# Fitting a helical minibinder to a methionine-rich surface

The chemical problem here is to cover a greasy, flexible surface while satisfying the polar groups around it. The target is a polyketide cyclase/dehydrase/lipid transport protein from Streptosporangiales, possibly just one domain of it. The site brings together a helix, strands and loops rich in methionine and leucine, with arginines at the margins.

Target sequence: MHQVRTENHISASPEQVWKILCDFDAYGEWNPLVPRMRGTAVVGSRLTLPTAMWPGGRVFMPMRAIVEEATAPRRLAWRTTLLARGVGSSVHDFVLSPDAERGGTHLLHRETVTGAIAPMMWSMLRRFEPVFEQLNQALKRRAEGSA

Starting binder: SRIDEVRAPYRELRELVREYAHSEDEVIQQIKVLIASISFAIDDIEEMEEAIESGEPESEEEAAEFARRIERRVPAILRVLRRIRRILRRIRAQ

Folding the sequences together gives this model.
Amino acid sequence: MHQVRTENHISASPEQVWKILCDFDAYGEWNPLVPRMRGTAVVGSRLTLPTAMWPGGRVFMPMRAIVEEATAPRRLAWRTTLLARGVGSSVHDFVLSPDAERGGTHLLHRETVTGAIAPMMWSMLRRFEPVFEQLNQALKRRAEGSA
Amino acid sequence: SRIDEVRAPYRELRELVREYAHSEDEVIQQIKVLIASISFAIDDIEEMEEAIESGEPESEEEAAEFARRIERRVPAILRVLRRIRRILRRIRAQ
């Protein structure tokens, strides 16, 4: 399996974190991985998002994705397809769970590549883990500042 | 070395894609991301070949595993490069 998988704890409710994740118009204020997103967090809707060519790069390519899940306040997922789904596909998701012991939210933040060219997509994606961690910290700061 | 087999066709295709630098076409944008993915995959192959040549693998088994990964990756890269080339030819014909 070719996946970036990151986690953290956020001292805010899943509902508070969900509101930030689904407010795509505000991504430019906090999100270092996806600095601008066009679309709506509704299953089946089309998103337009910037895709960086390398970690920390300032050159972005607009890509389209389809929202596959938007189950408030639990999971947001979108899929990007390269040429065709069997050729290359990437699912980016955020899973929010209540943290019974600590309160607040456990965040699971992943991107999973599949298809015939997945090993090549993985060669690029695996270098982005630090940016995923930066996103997680920025989300934590914003959610906790709102709490 | 196997890396030389992919570098020339990769460079040729990358030069061809430059003709579309300002295109907003969705398929062209996907091709640009594929080119970036291939560039990183070529870097990975280069690292494995250099490691084998320098004797860095900890065992003969590890060196053999690198060689098998290279042998699988090179044809896969060439197939994707050919597919991209065909798509670009179709776009130019329009």

The 94-residue binder meets this surface with its second and third helices. Each step alters the parent sequence, meaning the best design so far. All structures and outcomes are computed, and none has been confirmed by experiment.

## Step 1: Ala76→Leu

Ala76, on the binder's third helix, only grazes the target's Met120. The swap is expected to improve binding. Leucine reaches the target's Ile117 and Pro119, and binder Arg73 also settles against Pro119. A few contacts lapse elsewhere, but the longer side chain probably covers hydrophobic surface that alanine leaves open. Leu76 joins the parent sequence.

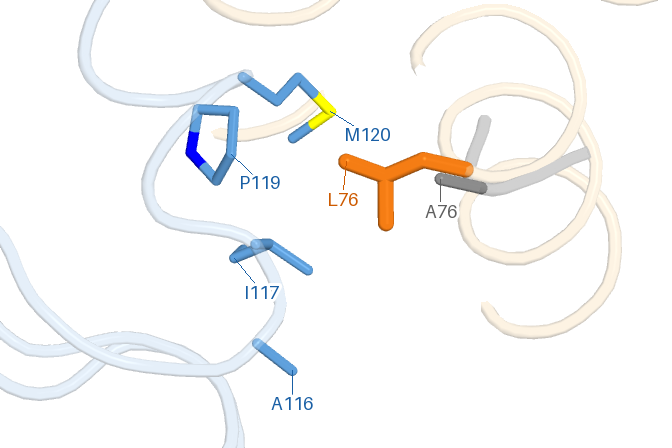
Ala76→Leu beside target Ile117, Pro119 and Met120, with the old side chain gray, the new one orange and the target's residues blue. Throughout, dashed lines are the polar contacts of just the one model drawn; only those that persist from model to model count as bonds in the text.

## Step 2: Phe40→Tyr

Phe40, on the binder's second helix, lies against the target's Trp54, Ser123, Met124 and Arg127. The swap yields a binder predicted to grip about as firmly as the parent sequence. Tyrosine keeps those contacts and adds a hydrogen bond to the backbone of target Met53, which may only repay the cost of stripping water from the hydroxyl. Phe40 stays.

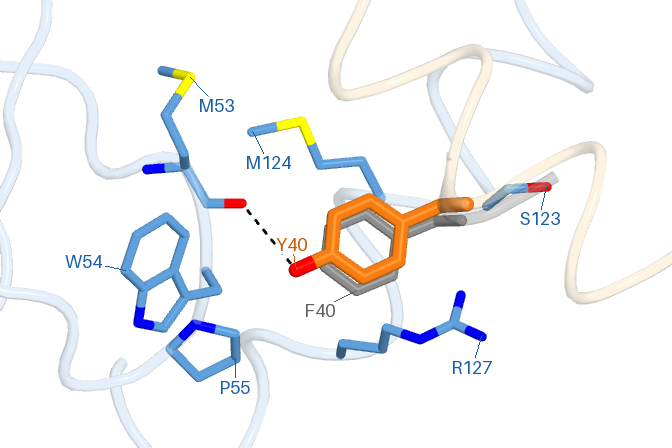
Phe40→Tyr among target Met53, Trp54, Ser123, Met124 and Arg127.

## Step 3: Glu26→Lys and Lys32→Leu

On the binder's second helix, Glu26 forms a salt bridge with target Arg64, and Lys32 rests on target Met61. With both swaps made, the parent sequence is predicted to be much the better binder. The binder docks differently: Lys26 has no lasting partner, and Leu32 lies on the target's Met120, Met121 and Met124. Reversing a charge beside an arginine could be costly, but either swap might drive the shift. Both are dropped.

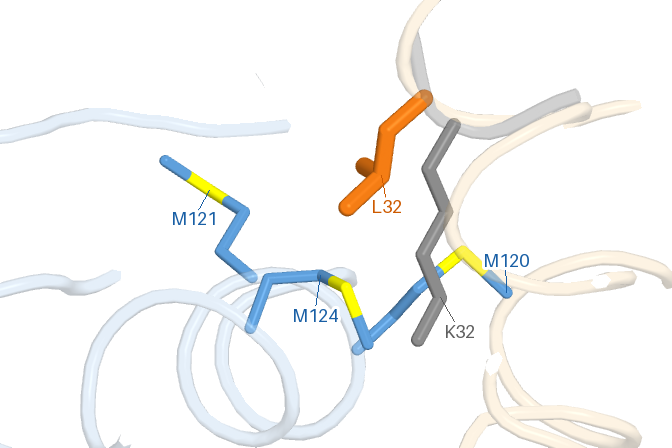
Lys32→Leu near target Met120, Met121 and Met124, with the old binder laid onto the new pose.

## Step 4: Gln29→Val and Arg83→Pro

Gln29, on the binder's second helix, touches target Pro62, while Arg83, on its third, brushes target Leu83 and Val87. This variant's predicted affinity sinks below that of the parent sequence. Val29 spreads across the target's Met61, Pro62 and Met63, but Pro83 makes no stable contact and binder Leu76 loses target Ile117. Proline, lacking a backbone NH, may distort the helix, although the two effects cannot be separated. Neither swap is kept.

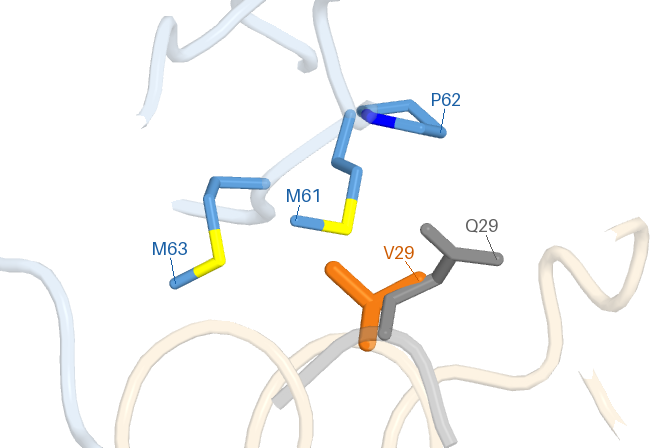
Gln29→Val beside target Met61, Pro62 and Met63.

## Step 5: Ala36→Phe

Ala36, on the binder's second helix, sits against the target's Met53 and Met124. The swap is expected to weaken binding sharply. The ring finds only the same two methionines, while binder Ser37 loses target Met120 and binder Arg73 loses target Pro119. The space probably suits a methyl group, so that a ring forces the neighbours to shift. Ala36 stays.

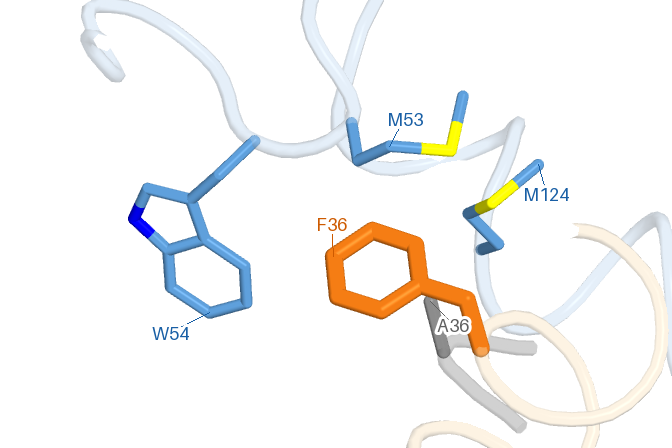
Ala36→Phe near target Met53, Trp54 and Met124.

## Step 6: Ser37→Ile and Phe40→Tyr

Ser37, on the binder's second helix, touches target Met120 and Met124, and Phe40 still lies on target Trp54, Ser123, Met124 and Arg127. The pair yields a binder predicted to grip more firmly than the parent sequence. Ile37 nestles against target Met120 and Met121, and Tyr40 again bonds to the backbone of target Met53.

Tyrosine alone made no clear difference, which points to isoleucine, by itself or in concert with the tyrosine. A hydrocarbon plausibly suits these methionines better than serine's hydroxyl does. Both swaps are carried forward.

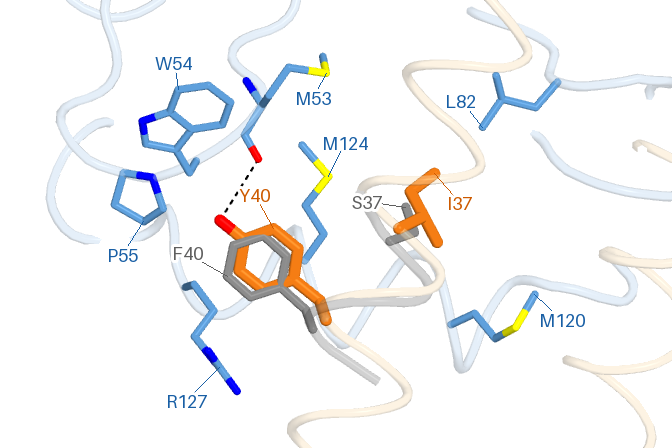
Ser37→Ile and Phe40→Tyr among target Met53, Trp54, Met120, Met124 and Arg127.

## Step 7: Ala41→Asn

Ala41, on the binder's second helix, rests on target Met120. If this swap goes ahead, the parent sequence is predicted to be outperformed. Asparagine keeps that contact and forms hydrogen bonds to the backbone of Met120 and to target Ser123. Binder Glu47 gives up its salt bridges to target Arg126 and Arg127, but a short amide with well-placed partners seems to be worth more. Asn41 enters the parent sequence.

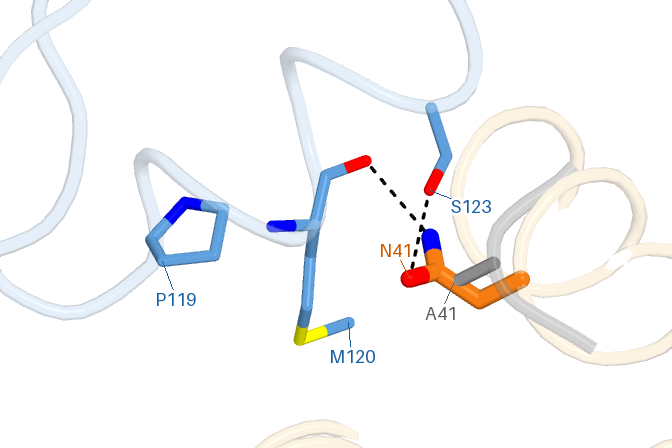
Ala41→Asn beside target Pro119, Met120 and Ser123.

## Step 8: Val17→Ala and Gln30→Asp

Val17, on the binder's first helix, has no regular contact with the target. Gln30, on the second, lies on target Leu82 and bonds to the backbone of target Leu83. The variant's predicted affinity stays roughly level with the parent sequence. Ala17 remains out of contact, while Asp30 preserves both interactions and adds a salt bridge to target Arg64. Competition from water may leave that bridge worth little. Neither swap is adopted.

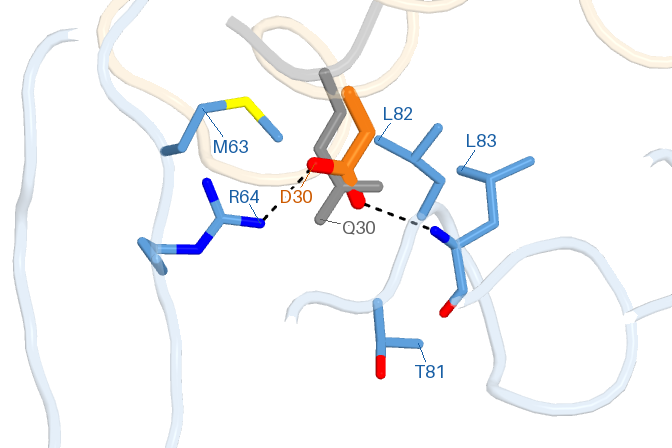
Gln30→Asp near target Arg64, Leu82 and Leu83.

## Step 9: Ala36→Phe

In the current parent sequence, Ala36 touches only target Met53. The swap is expected to weaken binding. The ring adds target Met124, but binder Ile37 loses target Met121, and the hydrogen bonds from binder Tyr40 to target Met53 and from binder Asp44 to target Ser123 disappear. Once again, bulk here seems to cost the neighbours their fit. Alanine remains.

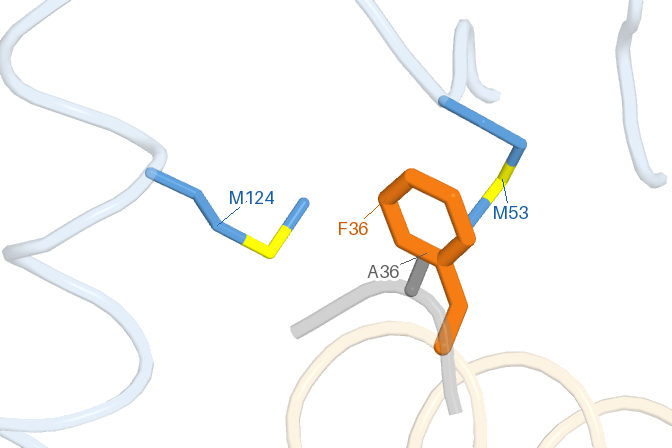
Ala36→Phe beside target Met53 and Met124.

## Step 10: Glu26→Gln and Tyr40→Leu

Binder Glu26 leans on target Arg64. Binder Tyr40 bonds to the target's Met53 backbone and touches its Trp54, Ser123, Met124 and Arg127. These swaps yield a binder with a looser predicted grip than the parent sequence. Gln26 gains hydrogen bonds to the backbone of target Pro62 and Arg64, whereas Leu40 retains only Met124 and Arg127. Losing the ring and hydroxyl is the likelier cause, though the lost charge may contribute. Both swaps are set aside.

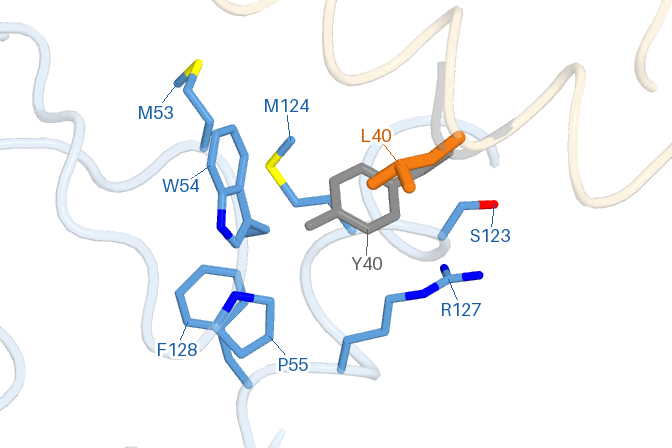
Tyr40→Leu among target Met53, Trp54, Ser123, Met124 and Arg127.

## Step 11: Leu34→Ala and Leu76→Glu

Leu34, on the binder's second helix, covers target Leu82 and Leu83, and binder Leu76 now sits on target Met120. With these swaps, the parent sequence is predicted to be the better binder by a wide margin. Ala34 scarcely reaches the two leucines, Glu76 lies on target Pro119, and binder Tyr40 loses its bond to target Met53. Thinning one hydrophobic contact and putting a charge into another could each do harm. Both leucines stay.

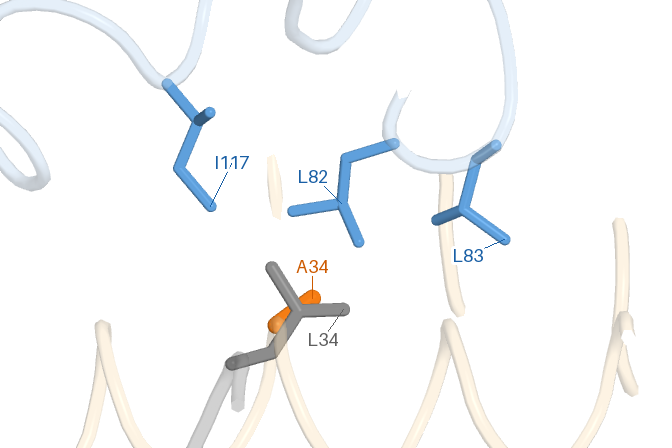
Leu34→Ala near target Leu82, Leu83 and Ile117.

## Step 12: Tyr40→Phe

This swap removes only the hydroxyl from binder Tyr40, which bonds to the target's Met53 backbone. The variant's predicted affinity falls below that of the parent sequence. The ring still touches target Trp54, Ser123, Met124 and Arg127, so the hydrogen bond is the evident loss. The hydroxyl made little difference in step 2; perhaps it pays only once Ile37 and Asn41 help seat the helix. Tyr40 is retained.

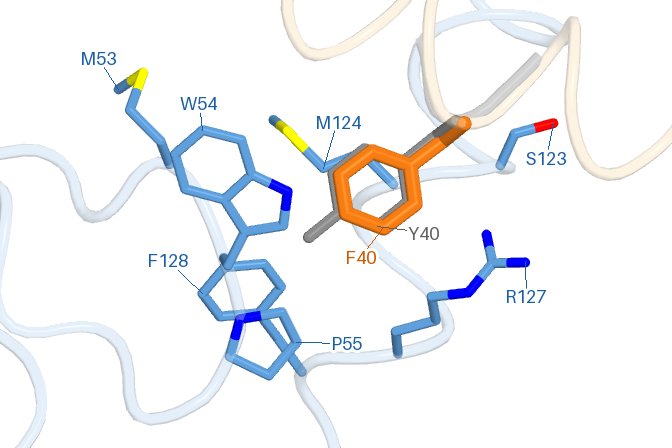
Tyr40→Phe among target Met53, Trp54, Ser123, Met124 and Arg127.

## Step 13: Leu34→Lys and Arg83→Ile

Binder Leu34 lies on target Leu82 and Leu83, and binder Arg83 just skims the latter. The pair is expected to weaken binding. The binder takes up another pose, with Lys34 against target Met53, Trp54 and Met124, and Ile83 against Trp54. A charge may be unwelcome on the target's leucine patch, but Ile83 could also favor the move. The parent sequence is unchanged.

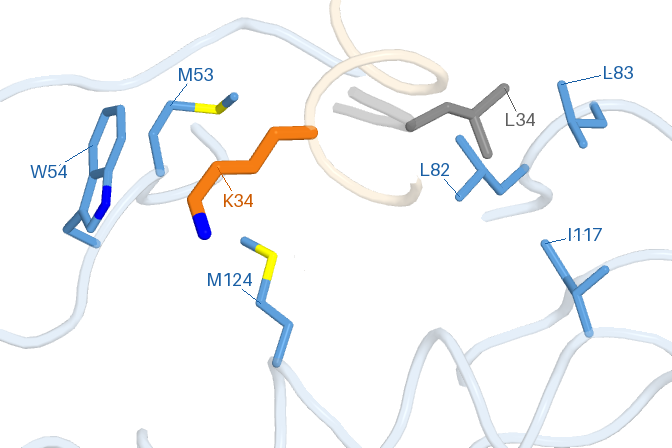
Leu34→Lys with target Met53, Trp54, Leu82, Leu83 and Met124.

## Step 14: Gln30→Asp

Binder Gln30, which touches target Leu82 and bonds to the target's Leu83 backbone, is now changed alone. The swap yields a binder predicted to hold about as firmly as the parent sequence. Aspartate again keeps both contacts and pairs with target Arg64, suggesting that this extra salt bridge brings little net benefit. Gln30 stays.

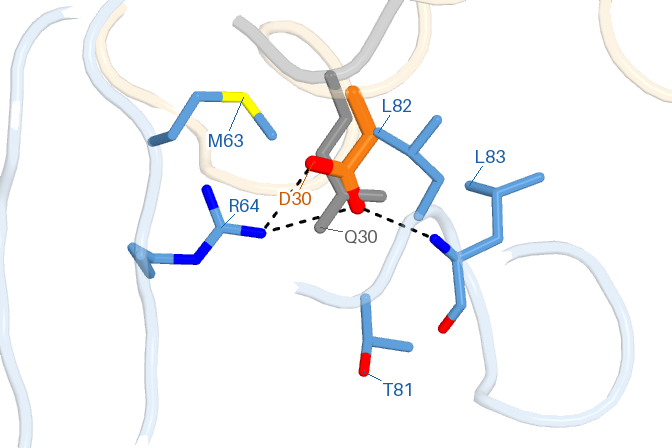
Gln30→Asp beside target Arg64, Leu82 and Leu83.

## Step 15: Ile3→Val

Ile3, on the binder's first helix, makes no sustained contact with the target. If the swap goes ahead, the parent sequence is predicted to be roughly matched. Valine is also out of reach, so the missing carbon presumably goes unnoticed at the interface. The swap is not kept.

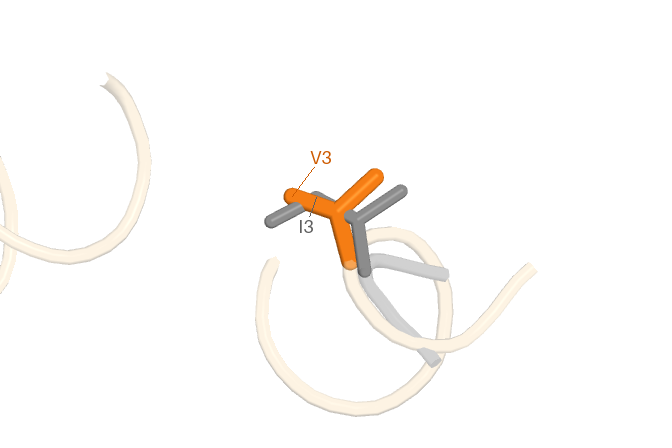
Ile3→Val, with no target residue close enough to be drawn.

## Step 16: Ile37→Phe

Binder Ile37 now fits against the target's Met120, Met121 and Met124. The variant's predicted affinity drops far below that of the parent sequence. Phenylalanine keeps all three and adds target Leu82, yet target Ser123 loses its contact with binder Tyr40 and its hydrogen bonds to binder Asp44 and Arg73. The ring probably props the helices apart and disrupts this polar network. Ile37 stays.

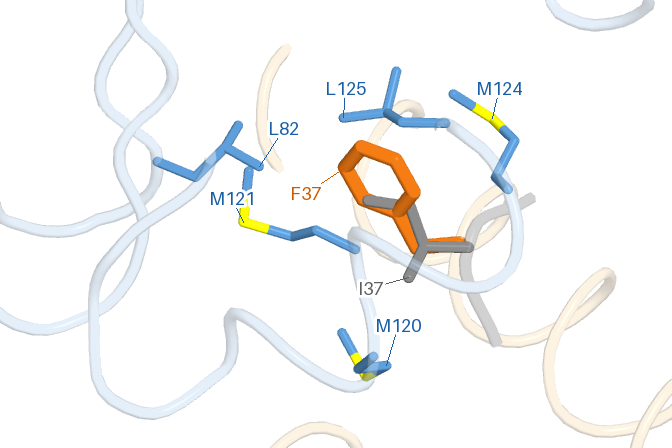
Ile37→Phe among target Leu82, Met120, Met121 and Met124.

## What this target wants from a binder

The best design is the one from step 7, combining Ala76→Leu, Ser37→Ile, Phe40→Tyr and Ala41→Asn. It is predicted to bind far better than the starting design, with a confidently modelled interface.

Final binder: SRIDEVRAPYRELRELVREYAHSEDEVIQQIKVLIAIISYNIDDIEEMEEAIESGEPESEEEAAEFARRIERRVPLILRVLRRIRRILRRIRAQ

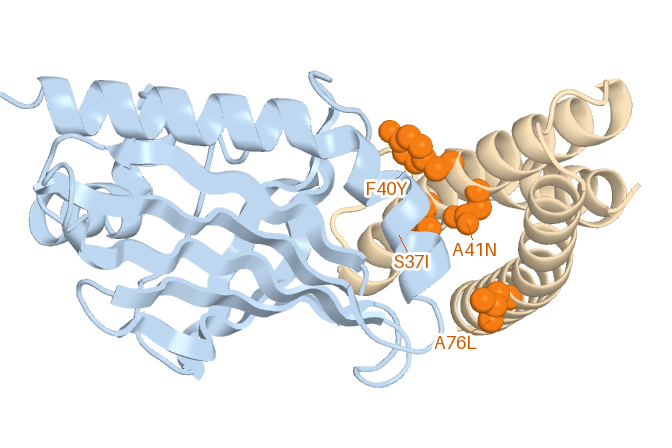
The final complex, with the target pale blue, the binder pale orange and the side chains that differ from the start as orange spheres.

The predictions favor aliphatic side chains of moderate size over the target's greasy surface. Binder Ile37 fits the methionines of the target's helix, with Leu76, Ile77 and Val80 gathered around target Met120. Binder Val33 and Leu34 cover target Leu82 and its neighbours, while position 36 does better as alanine than as phenylalanine.

Beside this core, the predictions favor polar groups with specific partners: binder Tyr40 bonding to the target's Met53 backbone, and binder Asn41 to the target's Met120 backbone and Ser123. Binder Asp44 and Arg73 also bond to Ser123, and Asp44 pairs with target Arg126 and Arg127. Binder position 30 accepts glutamine or aspartate about equally.

The clearest things to avoid are phenylalanine at binder positions 36 and 37 and, once Ile37 and Asn41 are present, loss of the Tyr40 hydroxyl. Evidence from paired swaps also argues, less firmly, against shrinking Leu34, placing a charge at 34 or 76, reversing the charge at 26, or putting proline in the third helix. Throughout, an added contact is predicted to help only when the surrounding fit largely survives.